Designing an antibody against a bacterial DUF2188 protein

The surface this antibody covers, on a bacterial DUF2188 domain-containing protein, is made of strands, loops and one end of a helix. It includes a turn rich in proline and glycine, along with lysines, arginines and a glutamate.

Target sequence: MKRDQHVMPHPKGGYQVKAAGATRATKRFATQKEAIAEGRRIAKNQKTELVIHNKEGQIREKDSYGHDPFPPRG

The binder is an antibody Fv, which starts as: VH: QVQLVQSGAEVKKPGASVKVSCKASGYTFTNHNINWVRQATGQGLEWMGWMYPGDDMTGYAQKFQGRVTMTRNTSISTAYMELSSLRSEDTAVYYCARMSYDYSRGLIYRMDVWGQGTTVTVSS VL: QSVLTQPPSVSAAPGQKVTISCSGSSSNLGYNGVYWYQQLPGTAPKLLIYSDNLRASGIPDRFSGSKSGTSATLGITGLQTGDEADYYCGTYDDDDGDGFVFGGGTKLTVL

In silico complex, binder last:
């Protein structure tokens, strides 16, 4: 099953990568950059979206790798 | 009552290391990150990093990568910050601060309780 | 030079209102919430405001915060002599490895 990947803060500090609808992340990272790298790898492999949250859990960025390889600019 | 009590003042020579302790009480030590922040005399605040006592994961400010180590001993609810290769510009007051969480808008981190500070003087 | 820019000092009379500004960038104030800390002389910092406009526990409502874009403001009304302190803004900077950054601080004098 293809699932969008969410990079979001973790309550224990740092960031996590969590598949849409999953109850638990697979790994916790010290930095957002590390979590983004893993989330991007998974989203590209599954041809889904990467959804990046800020430190307060608000969505700041969405990157698509499956249904629109050339998303609209600006 | 939530309290962070830090170790006493230190005087060090350049090139030495210092290890500052921060003893927590009044809450579950392993459930909250500890942050370290320093302040040189007459200067502003400078964040150094965080450590999660539950599994000892850390995140260090880029400036201190390679010189700072943040650890803990959970049996005595104590966090530690060790800074090596000290220079005169490391003369500062060093604070520990507890991270707490507010879920009212999702997940919000905040440094809500601070230790009293530990003065470290680096002089030749 | 601080990542977050604050005026070095402000002053006002008892009973008056003062504002303290904090200017940053899209990778910090434009991306994450603002925090405000009070540091009374000789003491540790104390959290006043977080998430732009939420007051920390025990902080009276004469302290208020706001943020628009990459600029944030701390407002203090009904100034008291006990408010004389250094005030720091802070936020997370996601371009710098998810580190926390402070402004340079603003000294408030109550005349």
């Amino acid at each position: 099953m293809k699932r969008d990947q969410h990079v979001m803060p973790h309550p224990k500090g740092g960031y996590q990568v969590k598949a849409a609808g999953a109850t638990r992340a697979t790994k916790r990272f010290a930095t957002q950059k590390e979590a983004i790298a893993e989330g991007r790898r998974i989203a590209k492999n599954q041809k889904t979206e990467l959804v990046i949250h800020n430190k307060e859990g608000q969505i700041r960025e969405k990157d698509s790798y499956g249904h629109d390889p050339f998303p609209p600019r600006g | 009552q939530v309290q962070l009590v830090q170790s006493g003042a230190e005087v060090k020579k350049p090139g030495a290391s210092v290890k500052v302790s921060c003893k927590a009480s009044g809450y579950t030590f392993t459930n909250h990150n500890i942050n370290w922040v320093r302040q040189a005399t007459g200067q502003g605040l400078e964040w150094m990093g965080w450590m999660y006592p539950g599994d000892d994961m850390t995140g260090y400010a880029q400036k201190f990568q390679g010189r700072v180590t943040m650890t803990r001993n959970t049996s005595i609810s104590t966090a530690y910050m060790e800074l090596s290769s000290l220079r005169s510009e490391d003369t500062a007051v060093y604070y520990c601060a507890r991270m707490s969480y507010d879920y009212s808008r999702g997940l919000i981190y905040r440094m809500d309780v601070w230790g009293q500070g530990t003065t470290v003087t680096v002089s030749s | 030079q601080s990542v977050l820019t604050q005026p070095p000092s402000v002053s006002a009379a008892p009973g008056q209102k003062v504002t303290i500004s904090c200017s940053g960038s899209s990778s910090n104030l434009g991306y994450n919430g603002v925090y405000w800390y009070q540091q009374l002389p000789g003491t540790a910092p104390k959290l006043l405001i977080y998430s732009d406009n939420l007051r920390a526990s025990g902080i009276p409502d004469r302290f208020s915060g706001s943020k628009s874009g990459t600029s944030a403001t701390l407002g203090i009304t009904g100034l008291q002599t006990g408010d004389e302190a250094d005030y720091y803004c802070g936020t997370y900077d996601d371009d710098d490895g998810d580190g926390f950054v402070f402004g340079g601080g603003t000294k408030l004098t109550v005349l």

Heavy and light chain residues carry the prefixes H: and L:, while target residues have none. Numbering runs sequentially along each chain and follows no antibody scheme. All structures and binding outcomes here are computed predictions, not laboratory measurements.

Problem: The first variant makes the change L:D94T in CDR-L3. How does it compare with the starting design?

Solution: Computed binding goes up, and the change is kept. The aspartate only grazes Y15 and Q32, and the threonine is similarly peripheral beside Q32 and K33. Removing a charge at the rim may help, but the contacts offer no clear explanation.

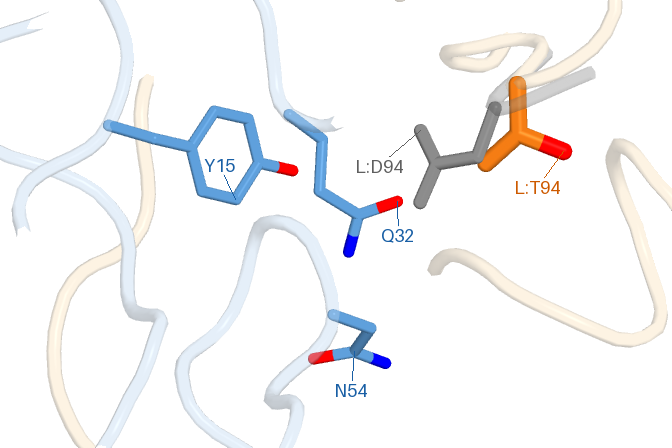
L:D94T is shown with the old side chain in gray, the new one in orange, and target residues Y15, Q32 and N54 in blue. Dashes in these pictures mark polar contacts in a single prediction; some don't hold up in repeat predictions, and the text doesn't count them.

Problem: What happens when H:Y109I in CDR-H3 is combined with L:Y92D in CDR-L3?

Solution: Computed binding goes down, so both tyrosines stay. They rest against K55, and H:Y109 also hydrogen bonds to the H10 backbone. The variant cannot be placed reliably on the target. Losing aromatic cover for the lysine is a plausible cause, though neither change can be blamed alone.

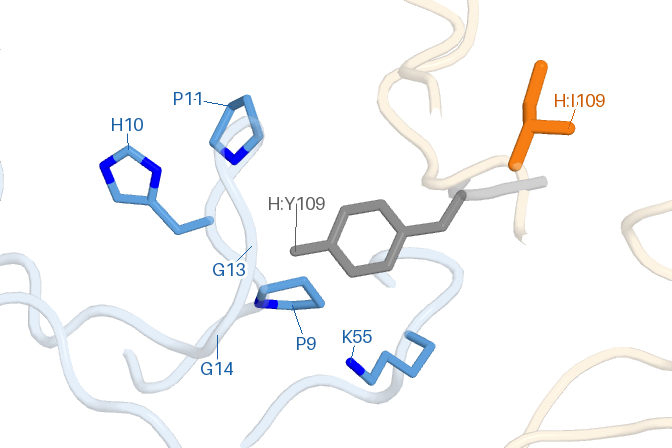
H:Y109I is shown with target residues P9, H10, P11, G13, G14 and K55.

Problem: L:Y31D exchanges a CDR-L1 tyrosine for aspartate. What follows?

Solution: Computed binding goes down sharply, and the variant is dropped. The tyrosine hydrogen bonds to Q32 and lies against Q32, N54 and R60, while its backbone bonds to N54 and R60. With aspartate, no dependable binding arrangement emerges. A short acid probably cannot cover the surface that the ring spans.

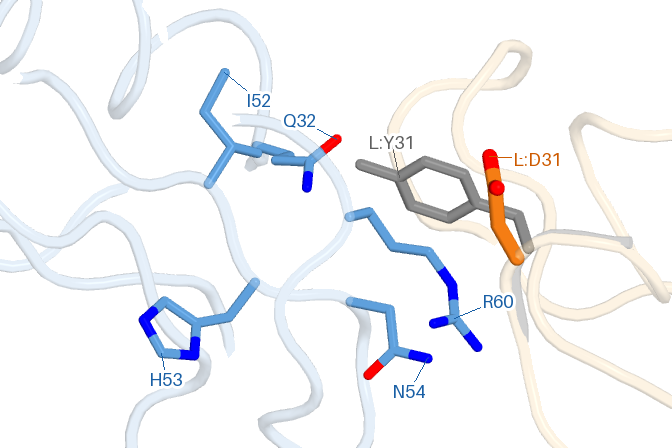
L:Y31D is laid onto the earlier design's pose, beside target residues Q32, N54 and R60.

Problem: How does the pair H:Y52D, in CDR-H2, and H:L107T, in CDR-H3, fare?

Solution: Computed binding goes up, and both join the best design so far. H:Y52 leans on K12, whereas aspartate forms a salt bridge with R28. Threonine keeps leucine's contact with P9 but leaves P11. Elsewhere, H:N33 gains a hydrogen bond to the K12 backbone, L:N32 settles against K55, the L:G33 backbone replaces L:S51 in bonding to E56, and H:M57 leaves F29. Charge pairing is an appealing explanation, but this variant does not separate the changes.

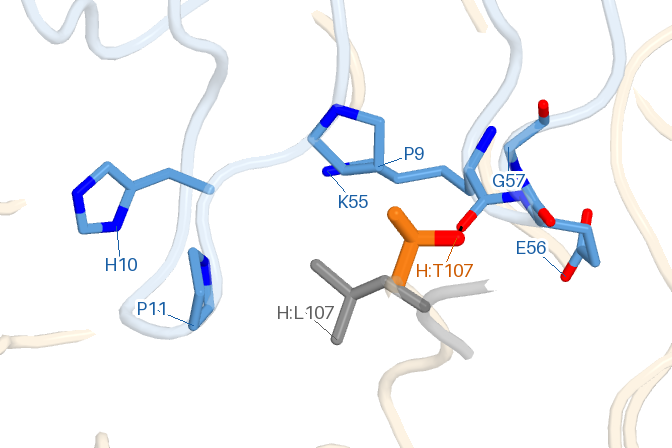
H:L107T is shown with target residues P9 to P11 and K55 to G57.

Problem: What does histidine do in CDR-L1, through L:Y31H?

Solution: It sends computed binding far down, and tyrosine is retained. In place of the tyrosine's contacts with Q32, N54 and R60, there is no trustworthy placement at all. Aromatic character alone seems insufficient, perhaps because histidine's ring is smaller and more polar.

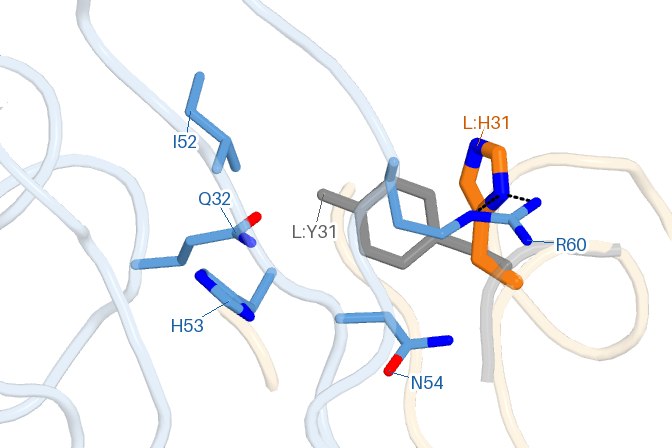
L:Y31H is shown near target residues Q32, N54 and R60.

Problem: This variant pairs H:Y109T with L:Y92D. Which way does it move?

Solution: Computed binding goes down, and neither change is adopted. Threonine makes no lasting contact where tyrosine touches P9, G13 and K55 and bonds to the H10 backbone. L:D92 still meets K55, but sits near the similarly negative E56. Nearby, H:R110 approaches the positive K55, H:T107 shifts from P9 to E56, and H:I108 and L:Y35 lose E56. Lost packing and charge repulsion may both contribute.

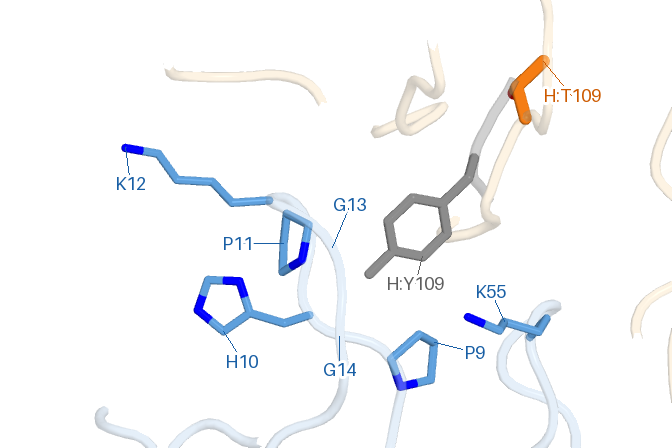
H:Y109T is shown with target residues P9 to G14 and K55.

Problem: L:D98Q puts a longer, neutral amide in CDR-L3. What is the effect?

Solution: With glutamine, computed binding goes down, so aspartate stays. The aspartate fits against Y15, T31 and Q32 and hydrogen bonds to the Q32 backbone. Glutamine holds no consistent contact, and the bond from L:Y35 to E56 also disappears. Q32 lies at the start of a helix, where an exposed backbone NH group would plausibly suit a short carboxylate.

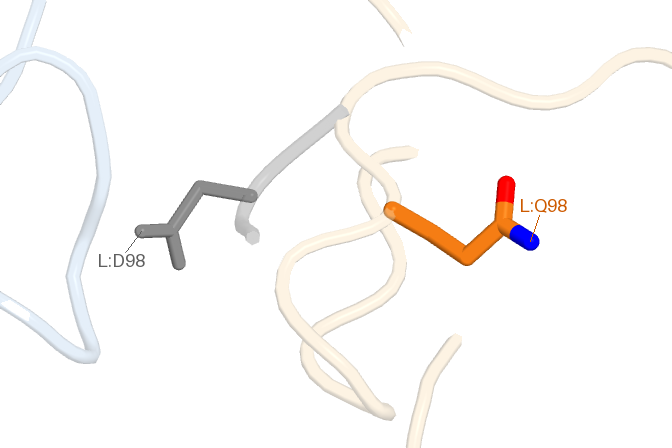
L:D98Q is shown with the old binder laid onto the new pose and no target residue close enough to draw.

Problem: What comes of enlarging a CDR-H3 ring with H:Y101W?

Solution: Computed binding goes up, and tryptophan is carried forward. Both rings lie against P11, but the broader indole probably covers the proline better, as aromatic faces pair well with proline rings. H:W50 also gains contact with G14, while L:Y35 loses its hydrogen bond to E56.

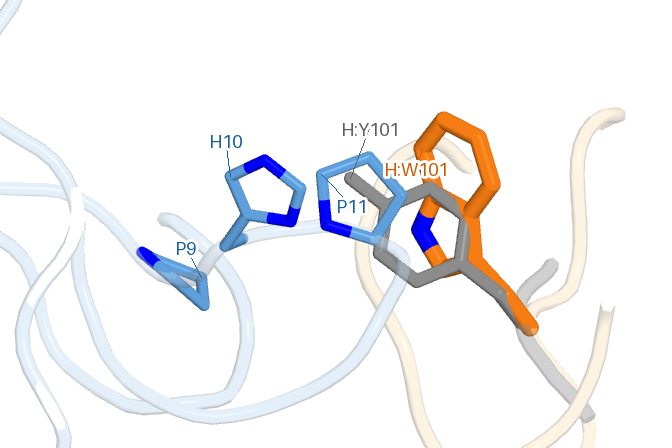
H:Y101W is shown beside target residues P9, H10 and P11.

Problem: With H:W101 now in place, how does L:Y31D behave?

Solution: Once more computed binding goes down steeply, and the change is discarded. Without the tyrosine against Q32, N54 and R60, the antibody again has no reliable placement. The gain in the heavy chain apparently cannot make up for this light chain contact.

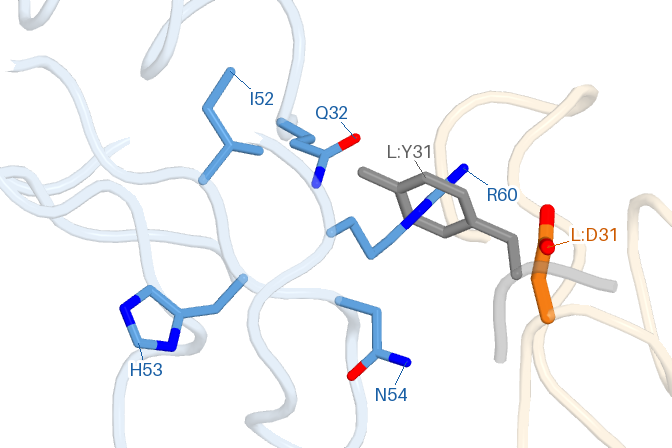
L:Y31D is shown with target residues Q32, N54 and R60.

Problem: H:D52Y restores the starting residue in CDR-H2. What results?

Solution: The reversal takes computed binding down, so aspartate remains. In the best design so far, it forms salt bridges with K12 and R28. Tyrosine still touches K12 but offers no charge, and the hydrogen bonds from H:T30 and H:N33 to K12 vanish. This isolates a benefit of H:D52, most likely its match to a positive patch.

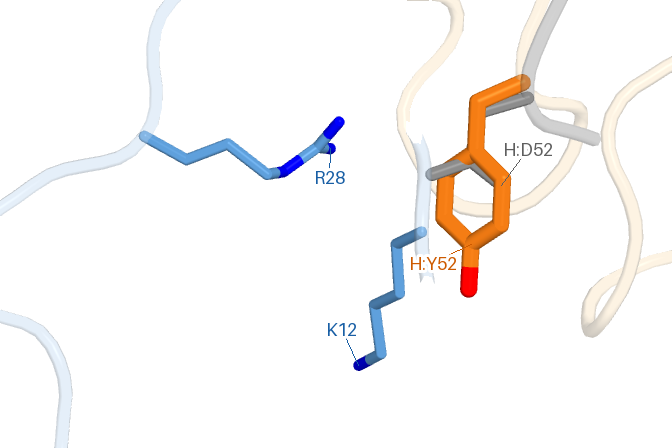
H:D52Y is shown with target residues K12 and R28.

Problem: L:D98E lengthens the CDR-L3 acid by one carbon. How does it do?

Solution: Computed binding goes down a long way, and aspartate is kept. Glutamate touches only T31, giving up the contacts with Y15 and Q32 and the bond to the Q32 backbone. Since glutamine also does worse, reach seems to matter more than charge alone.

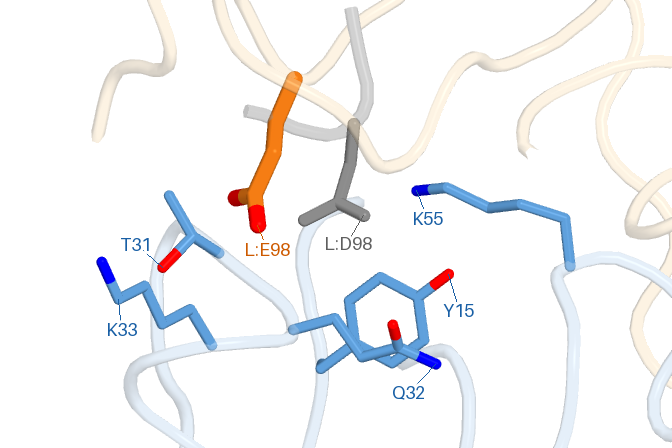
L:D98E is shown with target residues Y15, T31, Q32, K33 and K55.

Problem: And what of restoring leucine in CDR-H3, with H:T107L?

Solution: Here too computed binding goes down, and threonine stays. Leucine contacts P11 rather than P9. L:S51 regains its bond to E56, but H:W50 loses G14 and L:N32 no longer rests against K55. Threonine therefore has a benefit of its own, possibly because its smaller side chain lets neighboring loops seat better.

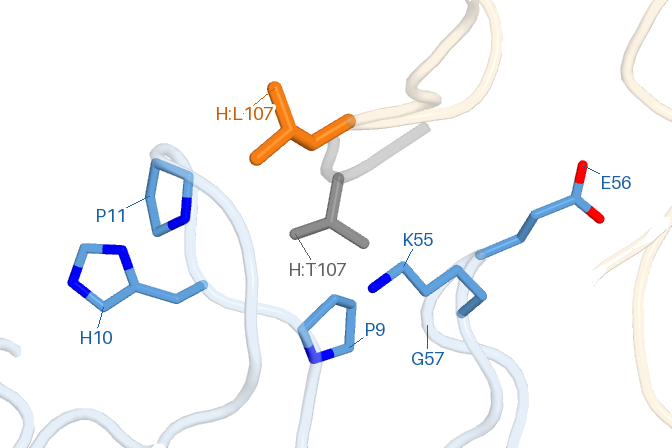
H:T107L is shown with target residues P9 to P11 and K55 to G57.

Problem: What if H:D52Y comes together with H:T107P?

Solution: Computed binding goes down, and the pair is set aside. Tyrosine gives up the salt bridges to K12 and R28, and H:T30 loses its bond to K12. Proline keeps P9 and adds E56. H:D52Y is unfavorable alone, so proline's own effect is unknown.

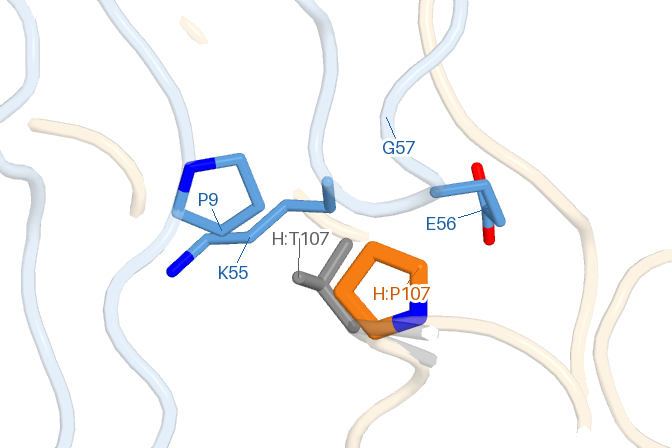
H:T107P is shown with target residues P9, K55, E56 and G57.

Problem: How does L:Y92N fare as a single change in CDR-L3?

Solution: Computed binding goes down markedly, so tyrosine stays. Both side chains touch K55, and the contacts do not explain the size of the fall. A broad ring may support the lysine's hydrocarbon stem better than a small polar group can.

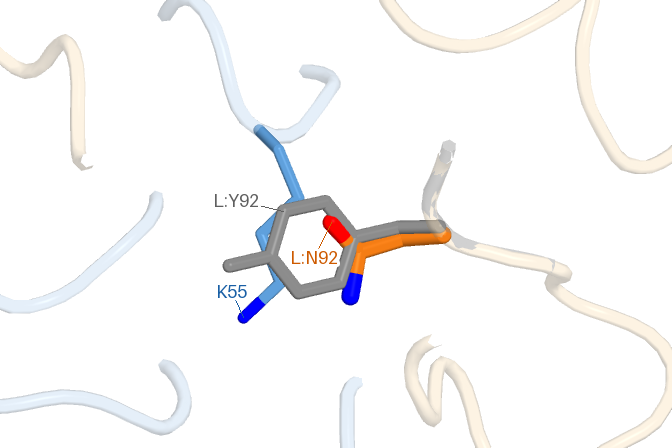
L:Y92N is shown beside target residue K55.

Problem: H:T30R brings arginine into CDR-H1. What happens?

Solution: Computed binding goes down, and threonine is retained. Its backbone hydrogen bonds to K12, which arginine only brushes. H:D52 also stops packing against K12, H:W50 loses G14, and L:D98 loses Y15. A long positive side chain near a lysine may unsettle the fit.

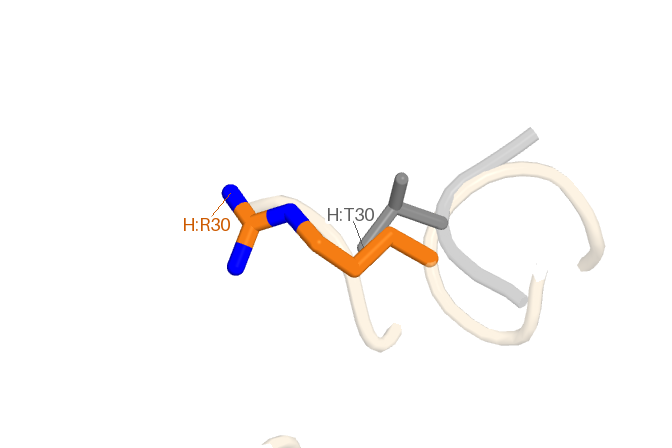
H:T30R is shown with no target residue close enough to draw.

Problem: Also in CDR-H1, what does H:N33S do?

Solution: Computed binding goes up, making this the best design so far. Serine preserves the hydrogen bond to the K12 backbone and now also nestles against that residue. The shorter side chain may allow a closer approach.

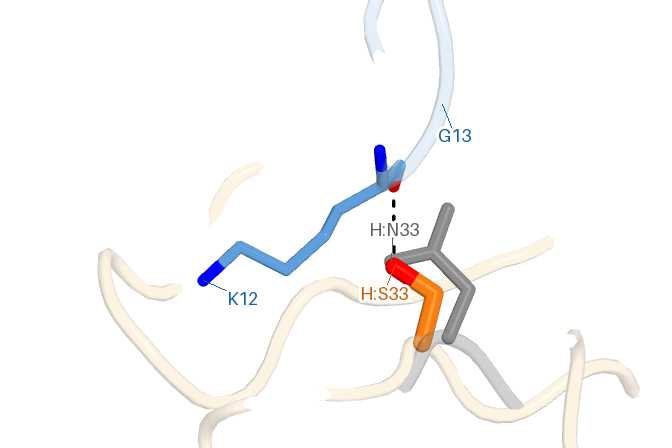
H:N33S is shown with target residues K12 and G13.

Problem: L:Y31F removes only a hydroxyl group. What is the outcome?

Solution: Computed binding goes down, though less than with aspartate or histidine, and tyrosine stays. Phenylalanine keeps the packing against Q32, N54 and R60 and the backbone bonds, but cannot hydrogen bond to Q32. L:D98 also loses T31. The ring appears to do much of the work, with the hydroxyl adding to it.

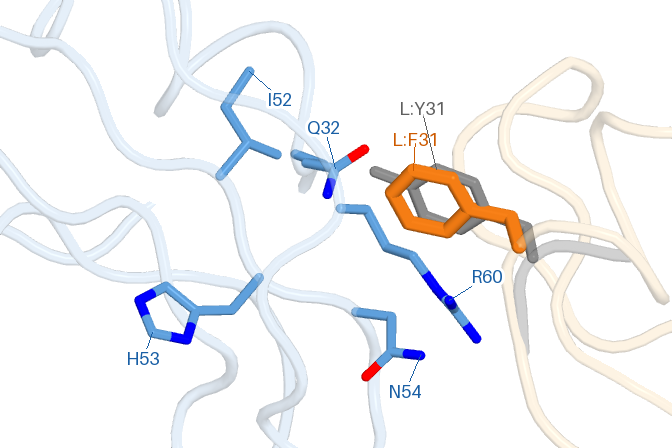
L:Y31F is shown with target residues Q32, N54 and R60.

The best design overall carries H:N33S, H:Y52D, H:Y101W, H:L107T and L:D94T. Its computed binding is far above the start, and its interface is predicted with confidence.

Final sequence: VH: QVQLVQSGAEVKKPGASVKVSCKASGYTFTNHSINWVRQATGQGLEWMGWMDPGDDMTGYAQKFQGRVTMTRNTSISTAYMELSSLRSEDTAVYYCARMSWDYSRGTIYRMDVWGQGTTVTVSS VL: QSVLTQPPSVSAAPGQKVTISCSGSSSNLGYNGVYWYQQLPGTAPKLLIYSDNLRASGIPDRFSGSKSGTSATLGITGLQTGDEADYYCGTYDTDDGDGFVFGGGTKLTVL

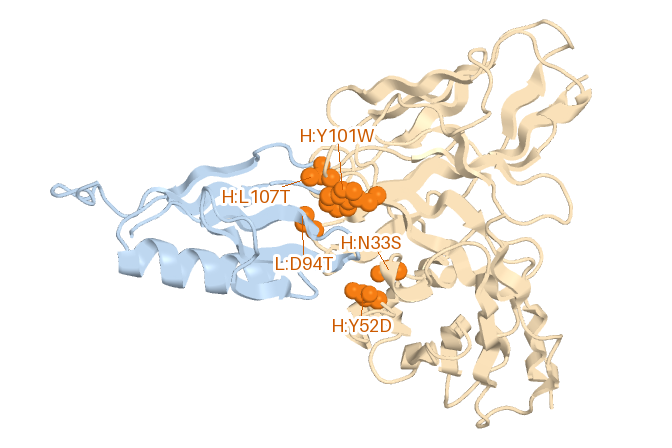
The final complex is shown with the target in pale blue, the binder in pale orange, and side chains that differ from the start as orange spheres.

Against this target, the predictions favor aromatic side chains at the main contacts: tyrosine at L:31 against Q32, N54 and R60, tyrosine at L:92 against K55, and tryptophan at H:101 over P9 to P11. H:Y109 spans the proline-rich turn and K55, although it is never changed alone. The predictions also favor short acids, with H:D52 pairing with K12 and R28 and H:D55 joining it at R28, while L:D98 meets the Q32 backbone. Small hydroxyl-bearing residues suit H:33, H:107 and L:94. The changes to avoid are small polar replacements for the contact tyrosines, a longer side chain at L:98, loss of the acid at H:52, and arginine at H:30 beside K12.